Researcher: The target is a DUF2442 domain-containing protein from Rubrivirga, possibly just one domain of it, and the binder is a nanobody.

Target: MALRTIVSARPAHEGVLHVRFASGEERLFDTRPFQRSDFFQRLADPGYFAQVRVEAGTVTWPEGHDFDPGTVFARGEEVGASAGRAR

Starting design: EVQLVESGGGLVQAGGSLGLSCSASGLISGVLGEGWYRQAPGKQREFVARIKRDGRAYYADTVKGRFTISRDNAKNTVYLQMNSLKPEDTAVYYCSSYEGGNDQYWGQGTLVTVSS

A model of the two together, with the target as the first chain:
């Protein structure tokens, strides 16, 4: 199972997304470390952050900000205690 | 490193049209997308439009239906076609590009003035 396509996403808390992958895996992805960059600083606005959608298999915002879904998977923290691809 | 040069700015009457160009040079192989921003006097720089390498385009709500962003990969040039211009579109328009390292590069800007 190598598919890292994101199929749903929602804000979990300030700057953090709850995402679900096509595999069924769910992760919490913290965007705050990226918000220090010039490109991603826009995500620090809570109103803008809340407008996240899934587009083209990843998390995307209205002005075209997105993340590579492999990065979201690799950097995301597993929801609950499972480390594997048990879902 | 990417260098960006905007052109096409000028004075136009309300209701008119104007096309902007942004030529890119340098290490462009890492560029993931290009965009246009604008800044009016006394205001913060705001997003106008973005085009991704795969051709998907995004627009600020204030310009949707009036502005079109496009890209000519052979010329490494991004265009912004602005139609139905309004006085509130008056601003310095900046081209930008971004890479996987999350840095943005900026052009020097081109002034667009829309007279009523």
């Amino acid at each position: 199972m190598a598919l890292r396509t994101i199929v749903s996403a929602r804000p979990a808390h300030e700057g953090v997304l709850h995402v679900r992958f096509a595999s069924g895996e769910e992760r919490l992805f913290d965007t705050r470390p990226f918000q220090r960059s010039d490109f991603f600083q826009r995500l620090a606005d809570p109103g803008y952050f809340a407008q996240v959608r899934v587009e083209a298999g990843t998390v995307t915002w209205p002005e075209g900000h997105d993340f590579d879904p492999g990065t979201v998977f690799a950097r995301g923290e597993e929801v609950g205690a499972s480390a594997g691809r048990a879902r | 490193e990417v260098q960006l040069v905007e052109s096409g700015g000028g004075l136009v009457q309300a209701g008119g049209s104007l096309g902007l160009s942004c030529s890119a040079s340098g290490l462009i192989s890492g560029v993931l997308g290009e965009g246009w921003y604008r800044q009016a006097p006394g205001k913060q720089r705001e997003f106008v439009a973005r085009i991704k390498r795969d051709g998907r385009a995004y627009y600020a709500d204030t310009v949707k239906g009036r502005f079109t962003i496009s890209r000519d990969n052979a010329k490494n040039t991004v265009y912004l076609q602005m139609n139905s211009l309004k006085p509130e579109d008056t601003a310095v328009y900046y081209c930008s590009s971004y890479e996987g390292g999350n840095d943005q590069y900026w052009g020097q800007g081109t002034l667009v003035t829309v007279s009523s």

Where does the nanobody sit?

Modeller: Its CDR2 lies against target Glu55, Thr60, Glu63, Gly64 and Asp66, while CDR3 meets target Phe39 and Phe40. Numbering is sequential along each chain, not an antibody scheme. All structures and outcomes here are computed; none comes from a binding measurement.

Researcher: Each step swaps binder residues in the working design, the best so far. In CDR2, Lys52 forms a salt bridge with target Asp66 and a hydrogen bond to Gly64's backbone. Is Lys52His bad news for binding?

Modeller: Yes, very bad in the prediction. No reliable pose emerges. Histidine is shorter and mostly uncharged, so it probably cannot replace the salt bridge.

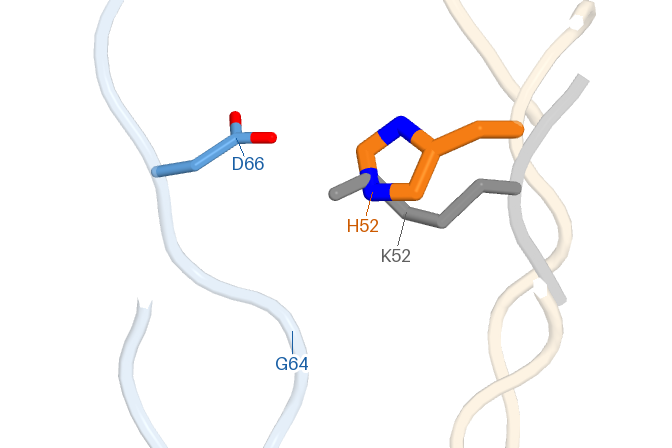
Lys52His beside target Gly64 and Asp66, with the old side chain gray, the new one orange and target residues blue. Each close-up shows one of several predicted models, with close polar atoms joined by dashes; the text follows the consensus of the predictions, so the two can differ.

Researcher: Tyr58 in CDR2 hydrogen-bonds to target Glu55 and rests against it, Thr60, Glu63 and Gly64. Tyr98 in CDR3 touches target Phe39. Is binding gained or reduced with Tyr58Lys plus Tyr98Trp?

Modeller: Predicted binding is greatly reduced, and the pose is uncertain. Losing Tyr58's broad ring could be responsible, as could tryptophan's bulk.

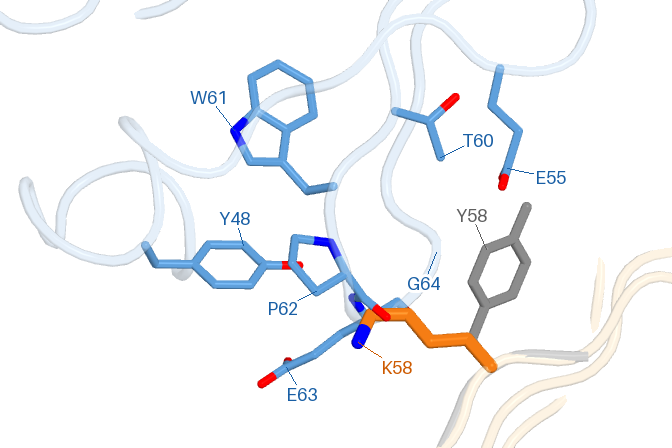
Tyr58Lys laid onto the earlier pose, near target Glu55, Thr60, Glu63 and Gly64.

Researcher: Does Tyr98Phe, at that same Phe39 contact, bind less or more avidly?

Modeller: Less avidly, by prediction. The ring still meets target Phe39, so the contacts don't explain why removing the hydroxyl hurts.

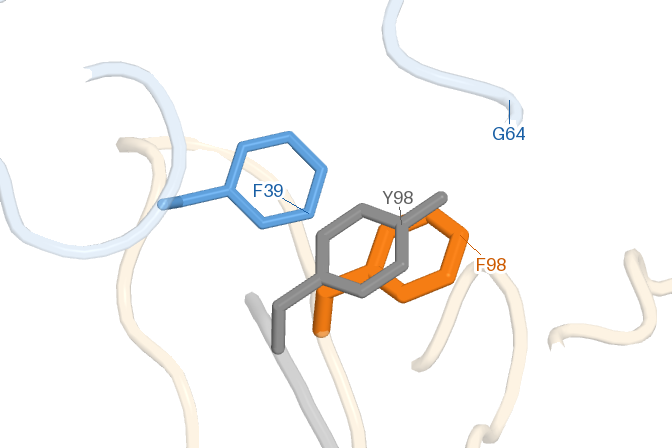
Tyr98Phe with target Phe39 and Gly64.

Researcher: Take Leu32Lys in CDR1 with Tyr98Val and Glu99Ser in CDR3. Only Tyr98 has a steady contact, with target Phe39. Stronger or weaker?

Modeller: Stronger, as modelled, and this becomes the working design. Val98 keeps the Phe39 contact, Lys32 grazes target Phe40, Ser99 has no steady partner, and binder Asn102 leaves target Ser37. A more positive binder may suit this acidic site, but no single swap can be credited.

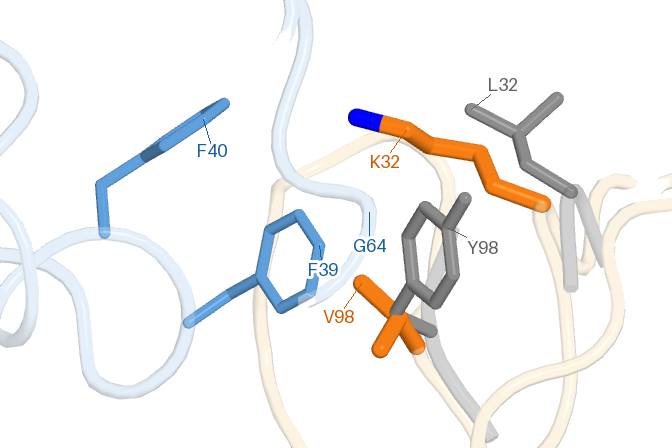
Tyr98Val and Leu32Lys with target Phe39, Phe40 and Gly64.

Researcher: Ile28 in CDR1 has no lasting target contact, and Gln104 in CDR3 lies against target Asp38 and Phe39. Verdict on Ile28Val plus Gln104Asp?

Modeller: Predicted to be highly detrimental. Val28 stays clear of the target, while Asp104 keeps both contacts and adds a hydrogen bond to Phe39's backbone. Nothing in those contacts accounts for the drop.

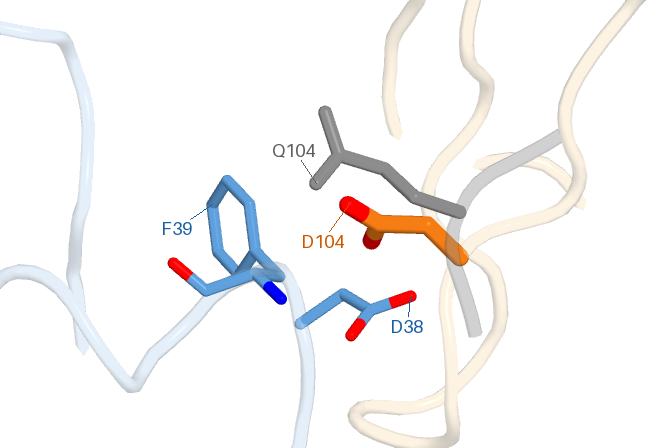
Gln104Asp with target Asp38 and Phe39.

Researcher: Gly33 in CDR1 makes no steady contact. Is the Gly33Ser variant tighter or looser?

Modeller: Tighter, in the model, so it is carried forward. Ser33 has no steady contact either. Serine allows fewer backbone shapes than glycine and may stiffen the loop.

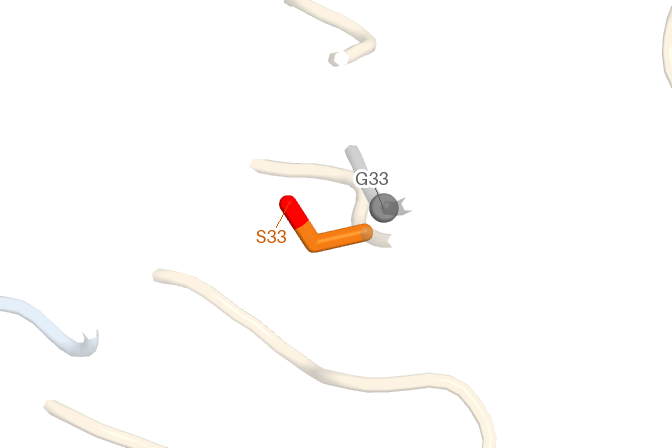
Gly33Ser, with no target residue close enough to draw.

Researcher: Arg50 in CDR2 lies on target Phe39 and Gly64 and hydrogen-bonds to Glu63's backbone. Asn102 in CDR3 touches target Phe40. Is Arg50Thr with Asn102Gly bad news?

Modeller: Yes, predicted binding falls steeply. Thr50 keeps only the hydrogen bond. Gly102 bonds backbone to backbone with target Phe39 but leaves Phe40, and binder Lys52 stops packing against target Gly64. The two smaller residues probably leave the surface poorly filled.

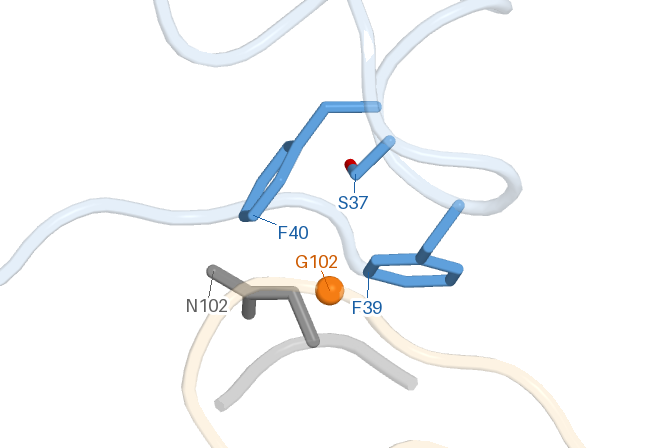
Asn102Gly with target Ser37, Phe39 and Phe40.

Researcher: With Arg50 making those same contacts, is binding gained or reduced by Arg50Trp?

Modeller: Sharply reduced, the prediction says. Tryptophan covers target Phe39 and Gly64 but loses the bond to Glu63. Bulk alone seems insufficient; arginine's flexibility and positive charge may matter beside the acidic residues.

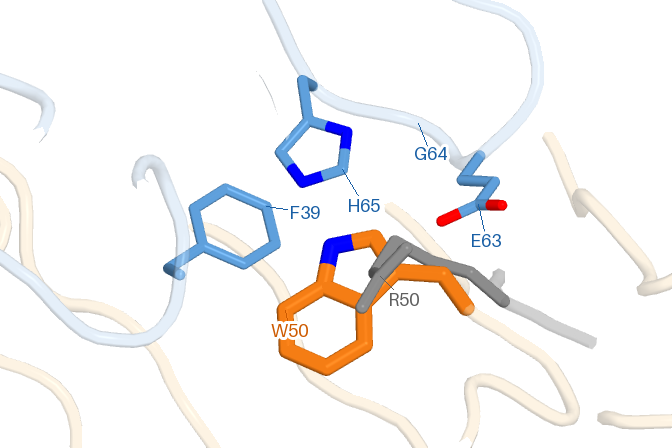
Arg50Trp with target Phe39, Glu63, Gly64 and His65.

Researcher: Val98 rests on target Phe39. Does Val98Asp bind less or more avidly?

Modeller: It is expected to bind less avidly. Asp98 still reaches Phe39, but binder Lys52 loses its packing on target Gly64, and binder Asn102 its packing on Phe40. Burying a carboxylate against a hydrophobic ring is probably costly.

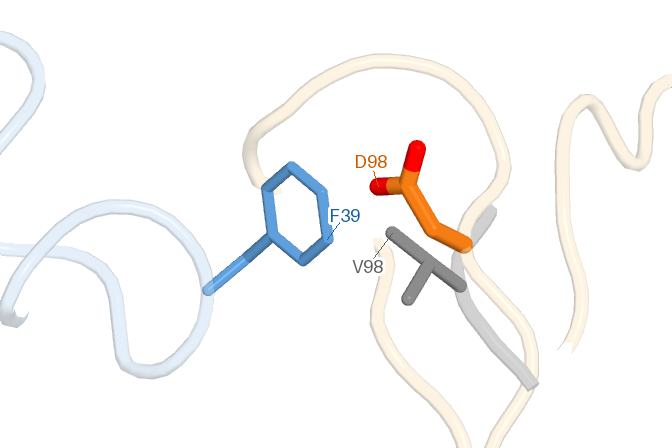
Val98Asp beside target Phe39.

Researcher: And Val98Leu, against the same ring: stronger or weaker?

Modeller: Neither; predicted binding is about equal, and valine stays. Leucine also touches target Phe39, and binder Gln104 gains a hydrogen bond to target Asp38. Either aliphatic side chain appears adequate.

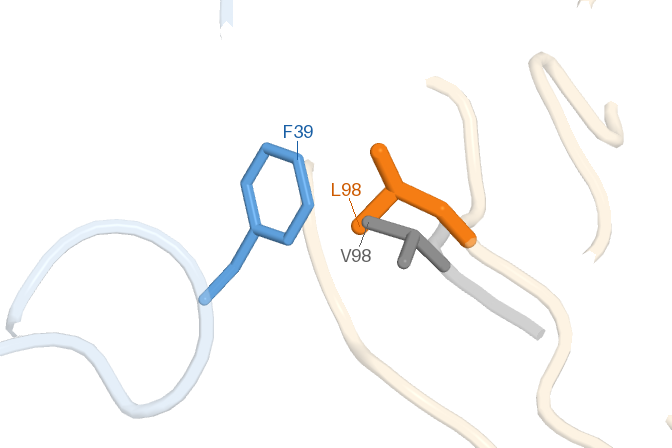
Val98Leu beside target Phe39.

Researcher: Glu34 in CDR1 has no steady partner, Val98 touches target Phe39, and Asn102 touches target Phe40. Verdict on Glu34Met, Val98Gly and Asn102Phe together?

Modeller: Strongly detrimental, as computed. Neither Met34 nor Gly98 holds a contact, and Phe102 meets target Phe34 instead of Phe40. Uncovering part of Phe39 may contribute, though the three effects are entangled.

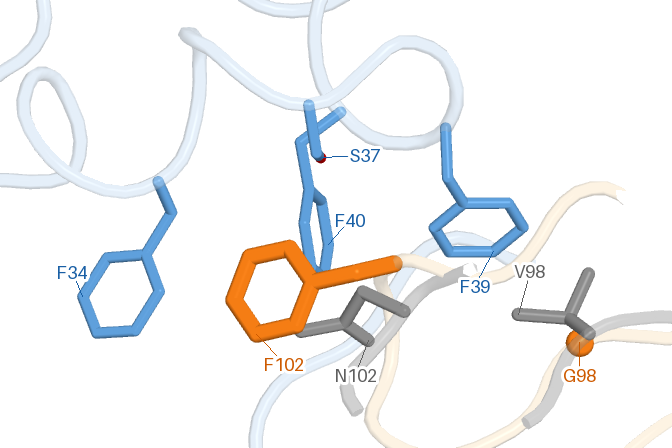
Asn102Phe and Val98Gly with target Phe34, Ser37, Phe39 and Phe40.

Researcher: Lys52 pairs with target Asp66, and both touches and hydrogen-bonds to Gly64. Is Lys52Leu tighter or looser?

Modeller: Far looser, by prediction. Leucine retains the packing on Gly64 but neither polar interaction. Together with histidine, this points to a need for a long, positive side chain.

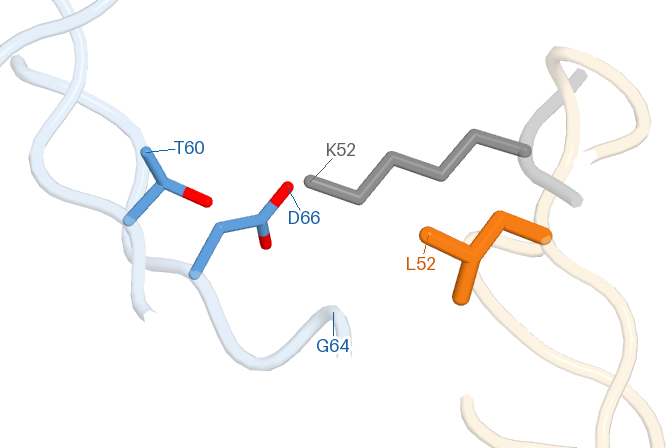
Lys52Leu with target Thr60, Gly64 and Asp66.

Researcher: In CDR2, Lys52 holds target Asp66 and Gly64, Arg56 forms a salt bridge with target Glu55, and Tyr58 spans target Glu55, Thr60, Glu63 and Gly64. Is combining Lys52Glu, Arg56Lys and Tyr58Leu bad news?

Modeller: Yes, the predicted loss is large, with no dependable pose. Glu52 would likely repel Asp66, and Leu58 lacks tyrosine's ring and hydroxyl. The milder Arg56Lys cannot be judged in this company.

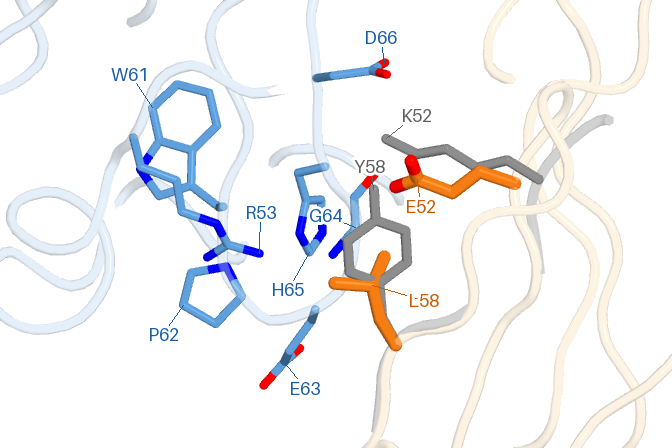
Tyr58Leu and Lys52Glu laid onto the earlier pose, near target Glu63, Gly64 and Asp66.

Researcher: Val98 and Asn102 still touch target Phe39 and Phe40, respectively. Is binding gained or reduced with just Val98Gly and Asn102Phe?

Modeller: Heavily reduced in the model, so this pair hurts even without Glu34Met. Gly98 loses its contact, Phe102 only brushes target Ser37 and Phe39, and binder Arg50 comes off target Gly64. The new ring apparently cannot make up for the lost packing.

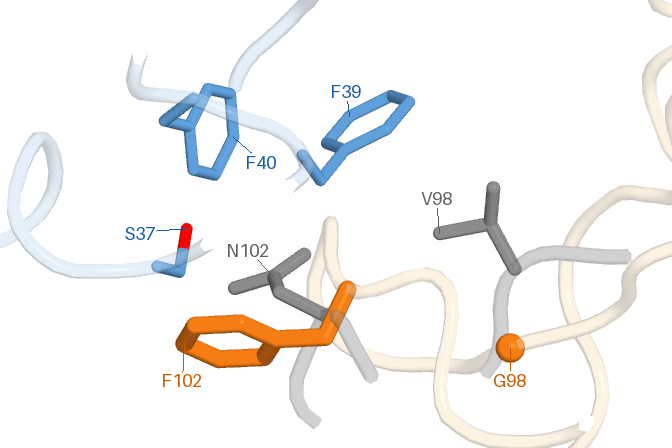
Asn102Phe and Val98Gly with target Ser37, Phe39 and Phe40.

Researcher: In CDR3, Gly100 has no steady contact, and Gln104 now only skims target Asp38 and Phe39. Does Gly100Ser plus Gln104Asp bind less or more avidly?

Modeller: More avidly, as predicted, making it the working design. Ser100 has no steady partner, but Asp104 hydrogen-bonds to the backbones of Asp38 and Phe39 and lies against Phe39. Binder Lys32 gains a salt bridge and a backbone hydrogen bond with target Asp66, and binder Asn102 reaches target Phe34. Binder Arg50 gives up its bond to target Glu63.

Gln104Asp fared badly earlier, alongside Val28 and without Ser33 or Ser100, so its surroundings probably matter.

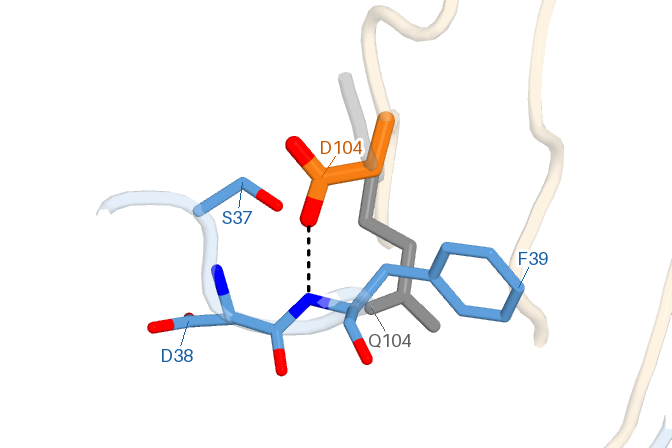
Gln104Asp with target Ser37, Asp38 and Phe39, the old binder laid onto the new pose.

Researcher: Asn102 now sits among target Phe34, Phe40 and Phe67. With Asn102Phe alone, is binding stronger or weaker?

Modeller: Weaker, in the prediction. Phe102 keeps those neighbours and adds target Thr71, while binder Arg56 gains packing against target Glu55. The contacts don't explain the loss, though the larger ring may fit awkwardly.

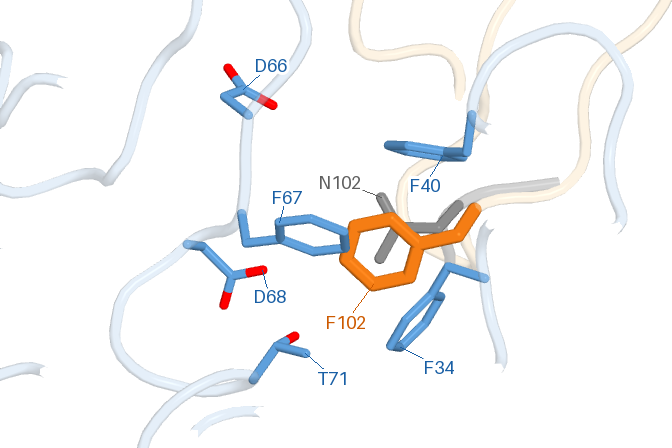
Asn102Phe among target Phe34, Phe40, Phe67 and Thr71.

Researcher: Asp104 bonds to the backbones of target Asp38 and Phe39. Verdict on Asp104Gln?

Modeller: Detrimental to predicted binding. Glutamine only skims those residues. Binder Lys32 lets go of target Asp66 and binder Asn102 leaves target Phe34, although binder Arg50 regains its bond to target Glu63. This isolates aspartate's benefit in this design: its short carboxylate probably anchors a pose that supports distant contacts too.

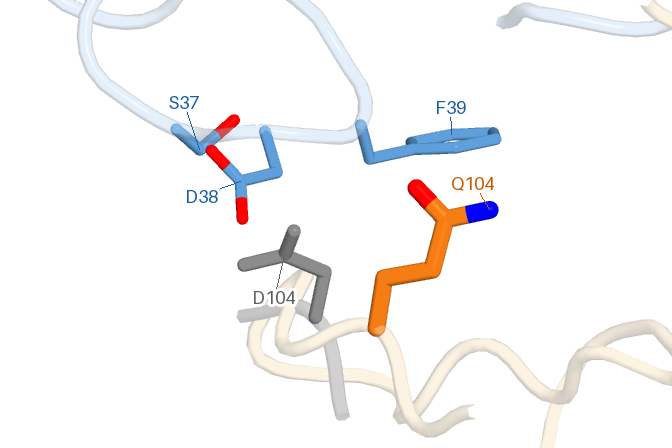
Asp104Gln with target Ser37, Asp38 and Phe39.

Researcher: Which design is best overall?

Modeller: The one carrying Leu32Lys, Gly33Ser, Tyr98Val, Glu99Ser, Gly100Ser and Gln104Asp. It is predicted to bind far better than the start, with a confidently modelled interface.

Final design: EVQLVESGGGLVQAGGSLGLSCSASGLISGVKSEGWYRQAPGKQREFVARIKRDGRAYYADTVKGRFTISRDNAKNTVYLQMNSLKPEDTAVYYCSSVSSGNDDYWGQGTLVTVSS

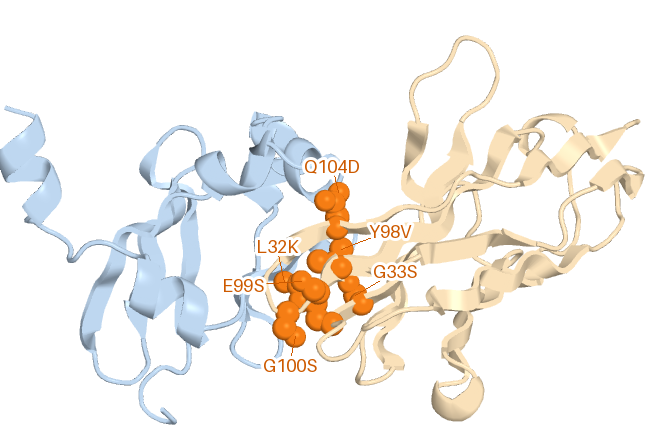
The final complex, with the target pale blue, the binder pale orange and side chains that differ from the start as orange spheres.

Researcher: So what does this target want from a binder?

Modeller: The predictions favor positive side chains facing its acidic residues, most clearly binder Lys52 at target Asp66. Binder Lys32 joins it there, while Arg56 pairs with target Glu55 and framework Arg45 with target Asp38. Binder Tyr58 spreads across target Thr60, Glu63 and Gly64 and bonds to Glu55, though it is never swapped alone.

Around target Phe39, they favor arginine at binder position 50, valine or leucine at 98, and aspartate at 104 to grip the backbone, in a design with serines at 33 and 100. Framework Trp106 adds cover there, and framework Phe47 lies on target Glu63. Among target Phe34, Phe40 and Phe67, compact asparagine is preferred at binder position 102.

The predictions argue against removing the positive charge at binder position 50 or 52, placing an acid at 98, or combining glycine at 98 with phenylalanine at 102. They also discourage adding aromatic bulk simply because the target surface is aromatic.